# Side-chain replacements in a minibinder for a putative thiol peroxidase

The target is a putative thiol peroxidase from Gammaproteobacteria: MKFNRTAIANLSDLFKSSKNKLKLTKHNALFLMSALAISSTVEAAQFSTTSDNAPTGSNQTLTMFQDTTFNLVGESLSVGDKLPSVALMSNTNQAYDTSAENKNVRIFSVLASVDTPVCDQQIQDLSKFVESNKQLLADIDFVGLSADTTFALDRFKKEKNLSDNLLLLSDAKDHAFGFKTGTQISELGLLTRTTFVVDKNNTIVYLQRVPELTTIPDLEKAVEVAKKHI

The starting binder has 88 residues: SQEARYRAAVSLANALLDNLERDPNDEQAQEAFRVLFNGFVDKGEDMSPESRRQAKRAAKRFRRLVSPENFRRYVDPRDFLKLQFAPN

In silico complex, binder last:
């Protein structure tokens, strides 16, 4: 069956709401209040932390709900490699080179997108961790990195009141970080969830790439490793 | 009813996907799917759990049938993940 422009334009009408659709009676309101009161507050348990780990780079795969497969592209990295040099921009448009000499150990939390539910949980948890552990900032830098634009990162930071001590970097310009680290998801144009810990000599000392997109990397383990390399 | 319209949208999405299985480069079918997909994302919380599950499956099927370039042309990857990660 072939659709013309008029038929396509009319498809959106399937999603128009009735004006009276959300009219609440006393009975419906009481039922909704009861359902909400019974509802568990286990929203955080929807996306589990994992210790699972898989390689980065071309010829590697990633799953979603274990039933959908995506392909990774880019260079393969391992513990012992230097973190590749990539010029990125922060959410405040400050230049940052990923391989620049640094007096601190760095934890890079690579994220799919701040505008998705799993990543929203991940980065807010990271921000809360940083604010609860400010003593670590003397020796450890915390970096969040995604394929979102600098504008999207800045909007998200403000909307969620993220820590000023969490540096946010964008790979949106040319996706160079994703390709040079093998964290780019070919089908989505977004990054797979990955944690790099990089020592003062720009050497990767810890690398966790989750094999399943619904899971969150183990921040506690990454911090443990980072402390050993202060 | 509004749920009946959502079920019609799901049924139509599946028909479009059947056409795309035969001709993955049919631009009109891909554009029509984009319109339905945007509706699923926008109204996902109002859809019944079954309609939402079917919408999730339709989007995954679209991804399998078309090239990565065409997928990203017609479907925002962030909205795709938003739909897939929604409850039920």
């Amino acid at each position: 069956m072939k659709f013309n422009r008029t038929a396509i334009a009319n498809l959106s009408d399937l999603f128009k709401s009735s004006k009276n659709k959300l009219k609440l009676t006393k009975h419906n309101a009481l039922f909704l209040m009861s359902a909400l009161a019974i509802s568990s507050t286990v929203e955080a348990a929807q996306f589990s932390t994992t210790s699972d780990n898989a390689p980065t780079g071309s010829n590697q795969t990633l799953t979603m709900f274990q039933d959908t497969t995506f392909n990774l592209v880019g260079e393969s990295l391992s513990v012992g490699d230097k973190l590749p040099s990539v010029a990125l921009m922060s959410n405040t448009n400050q230049a940052y080179d990923t391989s620049a000499e640094n007096k601190n150990v760095r934890i890079f939390s690579v994220l799919a997108s701040v505008d998705t539910p799993v990543c929203d949980q991940q980065i807010q948890d990271l921000s809360k961790f940083v604010e609860s552990n400010k003593q670590l900032l003397a020796d450890i830098d915390f970096v969040g990195l995604s394929a979102d634009t600098t504008f999207a990162l800045d909007r998200f930071k403000k909307e969620k009141n993220l820590s000023d001590n969490l540096l946010l970097l964008s790979d949106a310009k040319d996706h160079a970080f994703g390709f040079k680290t093998g964290t780019q998801i070919s089908e989505l144009g977004l990054l797979t969830r990955t944690t790099f810990v990089v020592d003062k000599n720009n050497t990767i000392v810890y690398l966790q790439r989750v094999p399943e997109l619904t899971t969150i990397p183990d921040l506690e383990k990454a911090v443990e490793v980072a402390k050993k390399h202060i | 009813s509004q749920e009946a319209r959502y079920r019609a949208a799901v049924s139509l999405a599946n028909a479009l996907l059947d056409n795309l299985e035969r001709d993955p480069n049919d631009e009109q079918a891909q554009e029509a799917f984009r319109v339905l997909f945007n509706g699923f994302v926008d109204k996902g919380e109002d859809m019944s759990p079954e309609s939402r599950r079917q919408a999730k499956r339709a989007a995954k099927r679209f991804r399998r049938l078309v090239s990565p370039e065409n997928f990203r042309r017609y479907v925002d990857p962030r909205d795709f993940l938003k739909l897939q990660f929604a409850p039920n």

The site has two parts. Binder helices 1 and 2 meet the target's N-terminal segment, which presents the nonpolar side chains of F3, I8, L11, L14 and F15. Binder helices 3 to 5 meet a surface where the target's M64, F65, L188 and L190 lie among acidic residues, including D67, D148 and E187.

None of these binders has been made or assayed, so all structures and outcomes are computed. Each mutant is compared with the working design, the best sequence up to that point.

## F to W at position 80

In binder helix 5, F80 rests against the target's M64 and L188. With tryptophan in its place, binding is predicted to be greatly reduced. The mutant has no reliable modelled pose, but a reasonable inference is that the larger indole ring does not fit. F80 stays.

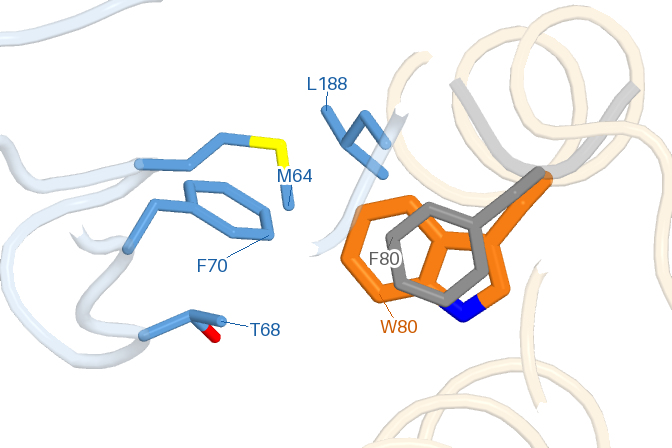
F to W at position 80, with the old side chain gray, the new one orange, and target residues M64, T68, F70 and L188 blue. Throughout, dashed lines are the polar contacts of just the one model drawn; the text goes by what most predictions agree on, which may be fewer bonds.

## R to A at position 72

R72, in binder helix 4, hydrogen-bonds to the backbone of target S186 and lies along E187 and L188. When it comes to alanine here, predicted binding gets much worse. The binder cannot be placed with confidence, perhaps because a methyl group supplies neither arginine's hydrogen bond nor its long packing surface. R72 is retained.

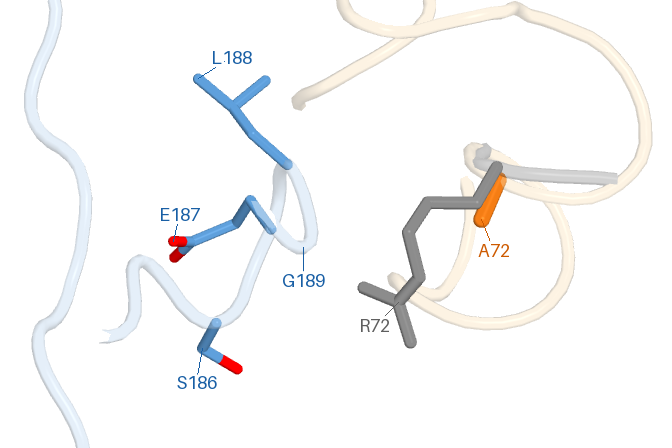
R to A at position 72, overlaid on the earlier design's pose, with target residues S186 to G189.

## P to M at position 77

P77, in binder helix 5, touches the target's L188 and L190. In the methionine mutant, computed binding is sharply diminished. No dependable pose emerges. Methionine is also nonpolar, so proline's compact shape or its restraint on the backbone may be what matters. The starting sequence remains the working design.

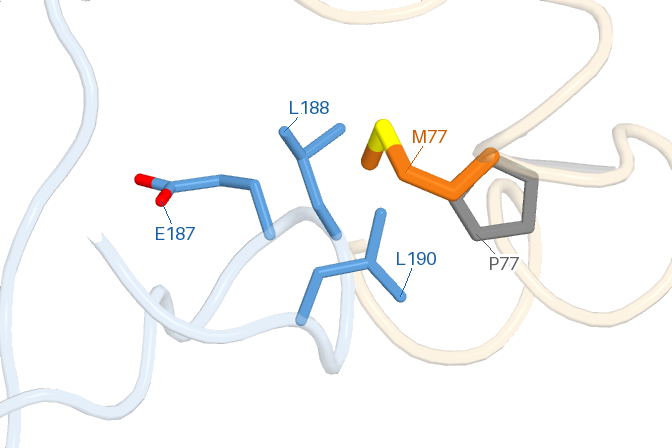
P to M at position 77, overlaid on the earlier design's pose, with target E187, L188 and L190.

## L to A at position 16 and K to R at position 82

L16, in binder helix 1, contacts target F3, while K82 in helix 5 only grazes target P117. The double mutant's predicted affinity increases greatly, and it becomes the working design.

A16 still touches F3, and R82 hydrogen-bonds to the backbone of target D115. Binder A15 and A32 also gain contact with F3, and A15 with target M1, while binder L12 leaves F3 and L11, and binder L81 leaves target L213. Alanine may let the target's N-terminus settle differently, and arginine may anchor the D115 loop, but their contributions cannot be separated.

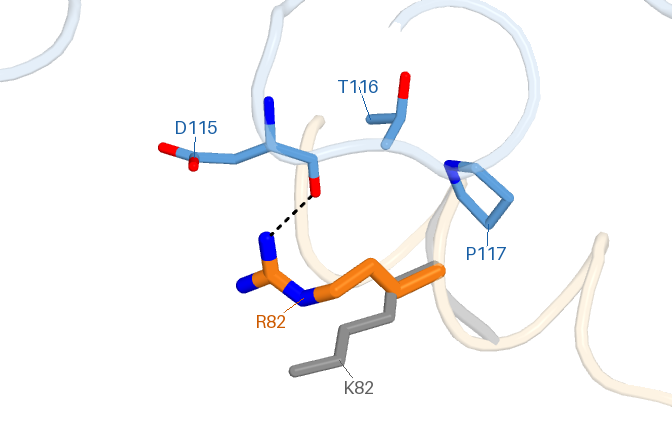
K to R at position 82, with target D115, T116 and P117.

## A to V at position 16 and P to Y at position 68

Binder A16 touches target F3, and P68 in helix 4 touches target E187. Once both replacements are made, the binder is expected to grip far more loosely than the working design does, so neither is kept.

V16 still meets F3, and Y68 reaches target S186 as well as E187. However, F3 loses its contact with binder A15 and its backbone hydrogen bond with binder Q28. Branched valine may disturb helix 1, or losing proline may alter helix 4; either could be responsible.

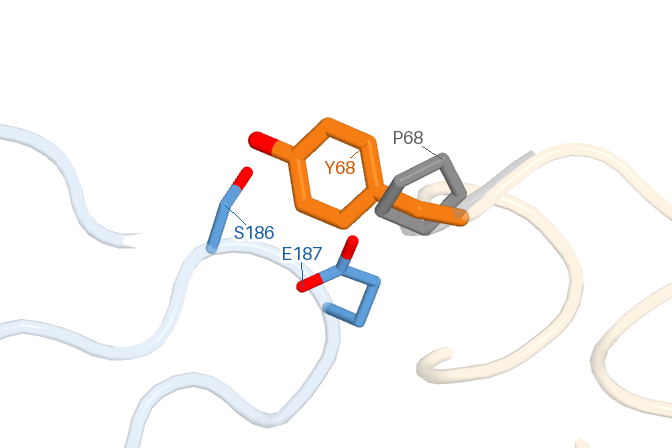
P to Y at position 68, with target S186 and E187.

## E to D at position 31

E31, in binder helix 2, lies against target I8. For the aspartate mutant, the predicted strength of binding persists. D31 still reaches I8, which suggests that the shorter acid suffices, although binder A15 loses touch with target F3. The working design keeps E31.

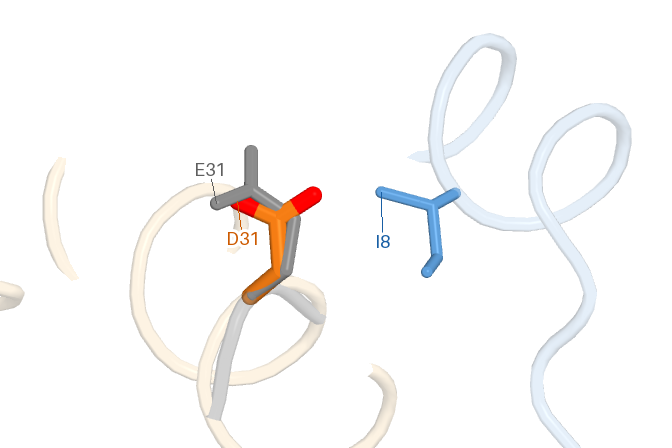
E to D at position 31, with target I8.

## A to S at position 8

A8, in binder helix 1, scarcely reaches target L14. With serine introduced, predicted binding is maintained. S8 makes the same marginal contact, and binder L81 regains target L213. A hydroxyl probably offers little to a leucine, and the replacement is set aside.

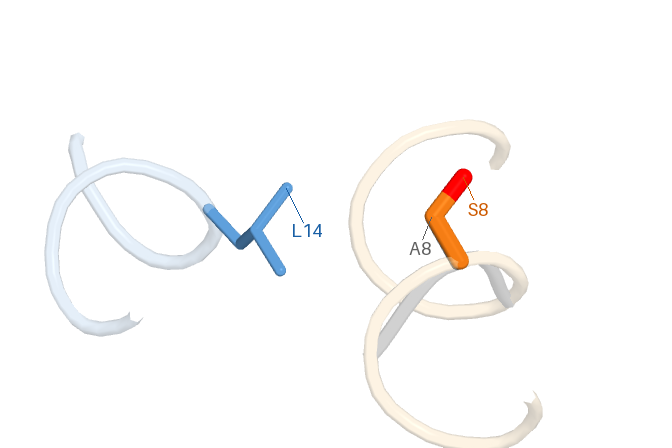
A to S at position 8, with target L14.

## Q to D at position 28

Q28, in binder helix 2, rests on target F3 and hydrogen-bonds to its backbone. As for aspartate here, modelled binding stays about where it was. D28 lacks the hydrogen bond but touches target F3 and I8, so the bond seems dispensable or offset by packing. Q28 remains.

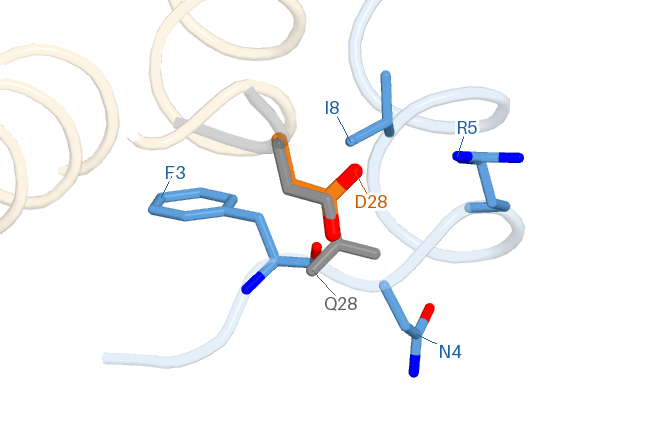
Q to D at position 28, with target F3, N4, R5 and I8.

## A to L at position 15

A15, in binder helix 1, contacts target M1 and F3. In the leucine mutant, predicted binding is preserved. L15 touches F3 but not M1, and binder Q28 loses its hydrogen bond to F3. The added bulk appears to rearrange contacts without net benefit, and A15 is kept.

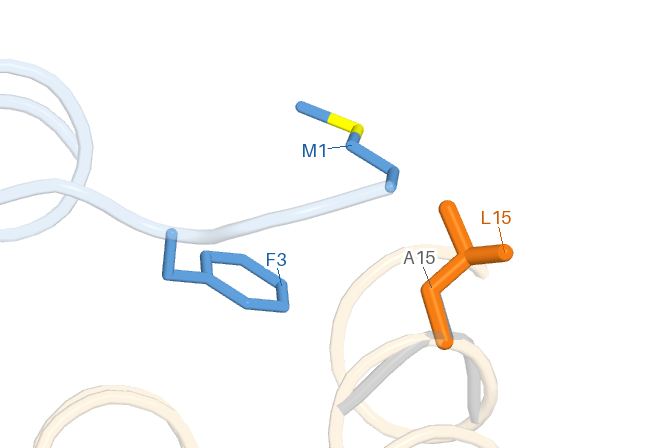
A to L at position 15, with target M1 and F3.

## A to R at position 8

Binder A8 sits at the edge of contact with target L14. The arginine mutant's computed affinity increases, and R8 enters the working design.

R8 lies against L14, although binder R5 loses a hydrogen bond to the backbone of target K16. Since serine makes no appreciable difference here, reach is the likely explanation. Arginine's methylene groups can cover a nonpolar neighbor while its charged tip stays in water.

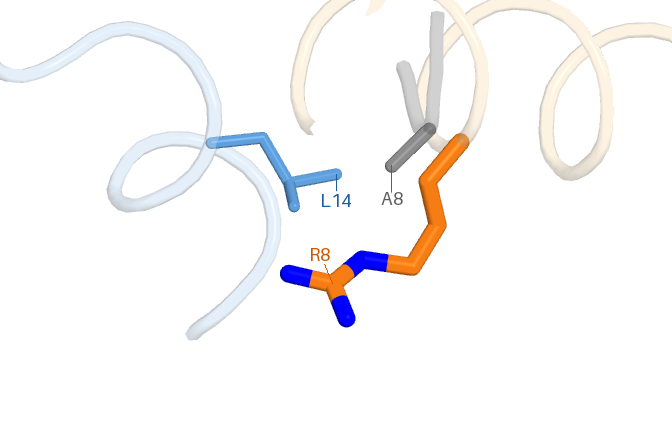
A to R at position 8, with target L14.

## Q to F at position 28

Binder Q28 now touches target F3 and I8 and bonds to the F3 backbone. Once phenylalanine is substituted, the binder is expected to hold about as tightly as the working design does. F28 meets target F3, N4 and I8, and binder A32 gains I8. As with aspartate, packing may make up for the missing hydrogen bond. Q28 stays.

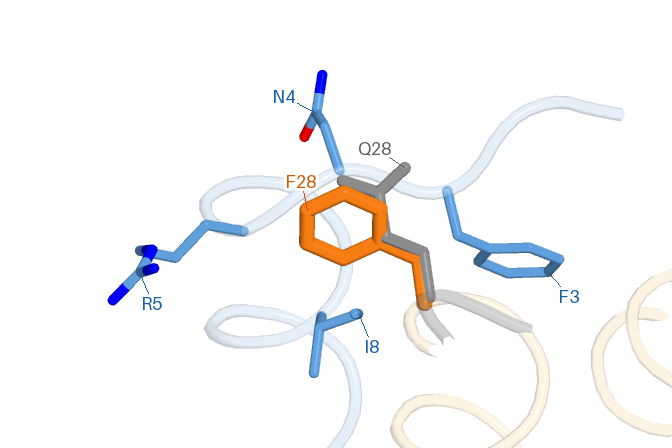
Q to F at position 28, with target F3, N4, R5 and I8.

## N to V at position 19

N19, in binder helix 1, hydrogen-bonds to the backbone of target M1. For the valine mutant, computed binding strength holds steady. V19 merely brushes M1, suggesting that a bond to this presumably mobile chain end is worth little. The replacement is not carried forward.

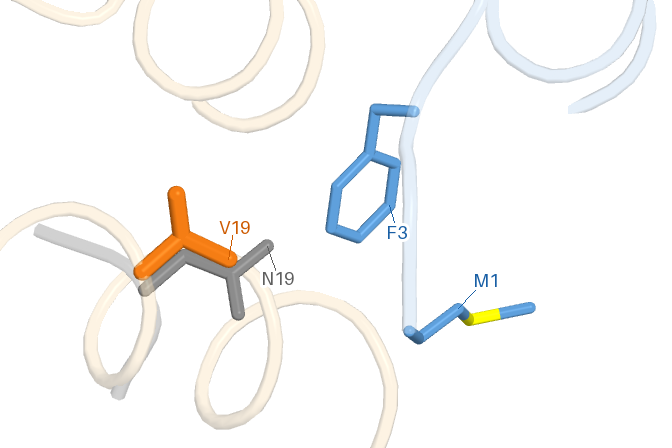
N to V at position 19, with target M1 and F3.

## R to L at position 63

R63, in binder helix 3, hydrogen-bonds to the backbone of target T69 and leans on F70. With leucine in its place, binding is predicted to be enhanced, and L63 joins the working design.

L63 gives up the hydrogen bond but contacts target F70 and E187; elsewhere, binder F85 loses target L213. Leucine probably complements the aromatic ring well, at less cost than immobilizing and partly burying a flexible, charged arginine.

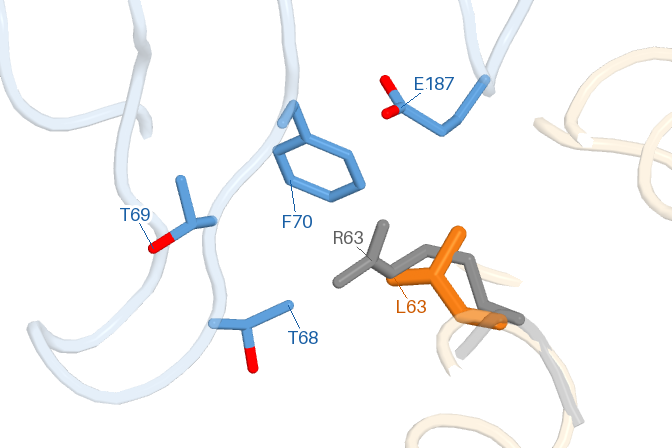
R to L at position 63, with target T68, T69, F70 and E187.

## Q to W at position 84

Q84, in binder helix 5, touches target M64. When it comes to tryptophan, predicted binding gets worse. W84 keeps M64 and adds target F65, and further contacts appear elsewhere, so the contacts do not explain the decline. The bulky ring may fit only with strain. Q84 is retained.

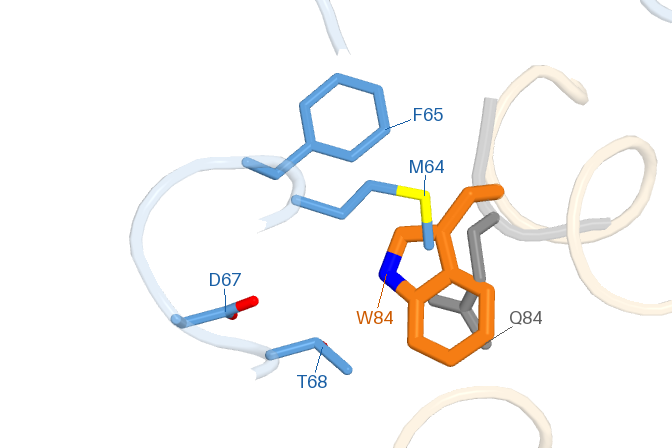
Q to W at position 84, with target M64, F65, D67 and T68.

## N to D at position 19

Binder N19 bonds to the backbone of target M1. In the aspartate mutant, modelled binding is preserved. D19 also bonds to that backbone, while binder A15 loses M1 and binder Q28 loses its bond to target F3. Together with the valine result, this suggests a tolerant position. N19 stays.

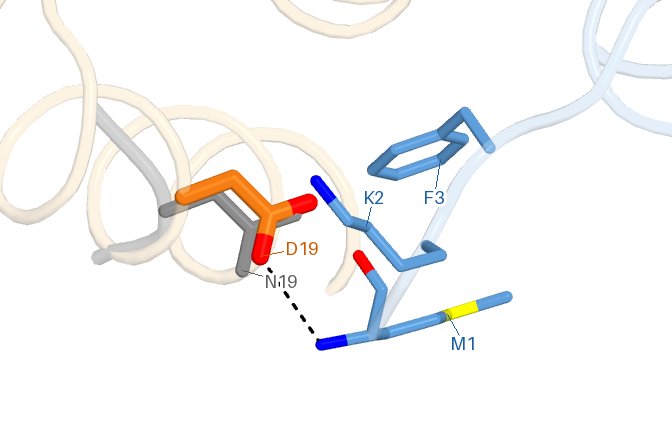
N to D at position 19, with target M1, K2 and F3.

## Q to Y at position 2 and R to I at position 5

In binder helix 1, Q2 hydrogen-bonds to the backbone of target L14, and R5 lies against the same residue. For the double mutant, the predicted strength of binding persists.

Y2 touches target S18, and I5 touches target L14 and S17. Among other shifts, binder L12 regains target L11, but binder R8 and A9 lose L14. Gains and losses may cancel, and neither replacement is adopted.

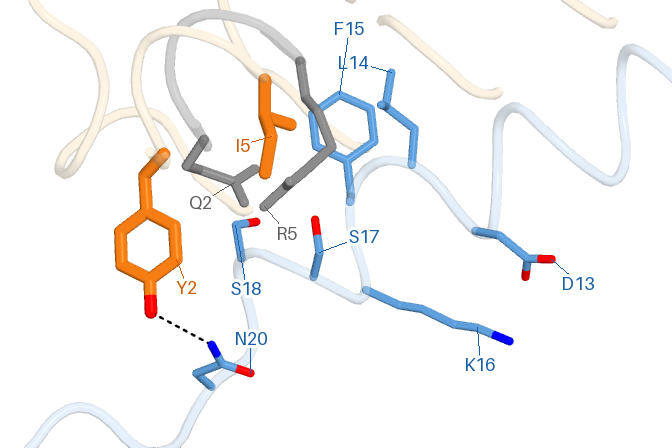
Q to Y at position 2 and R to I at position 5, with target residues D13 to S18 and N20.

## The resulting design

The best design overall carries A to R at position 8, L to A at position 16, R to L at position 63 and K to R at position 82. It is predicted to bind far better than the start, and its interface is modelled with confidence.

Its sequence is: SQEARYRRAVSLANAALDNLERDPNDEQAQEAFRVLFNGFVDKGEDMSPESRRQAKRAAKRFLRLVSPENFRRYVDPRDFLRLQFAPN

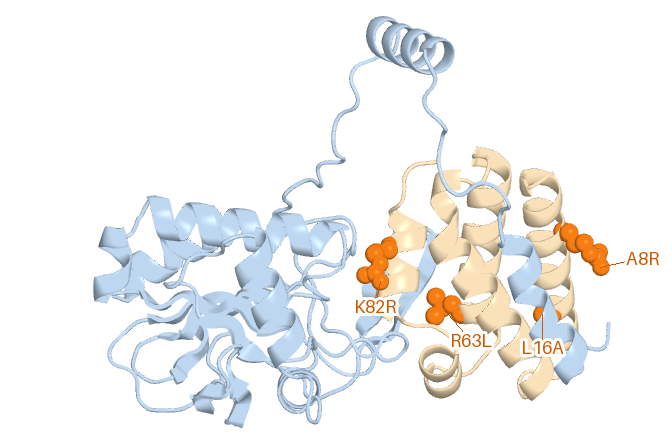
The final complex, with the target pale blue, the binder pale orange, and side chains that differ from the start as orange spheres.

## What the target asks of a binder

Around the target's S186 to L190 loop and M64, the predictions favor keeping binder R72, P77 and F80: a long hydrogen-bond donor, a compact ring and a moderately sized aromatic. Binder K60 and R78 form salt bridges with target D67 and D148, respectively, and binder F85 occupies a nonpolar patch, though no mutant tests these residues.

The predictions also favor leucine at binder position 63 against target F70, and a long side chain such as arginine at position 8 beside target L14. Binder A16, small against target F3, and R82, bonded to the target's D115 backbone, are favored as a pair. Binder positions 15, 19, 28 and 31, and positions 2 and 5 together, tolerate the replacements examined without clear gain.

The changes to avoid in the binder, according to the predictions, are tryptophan at 80 or 84, alanine at 72, methionine at 77, and valine at 16 combined with tyrosine at 68. At this site, close fit appears to count for more than added bulk.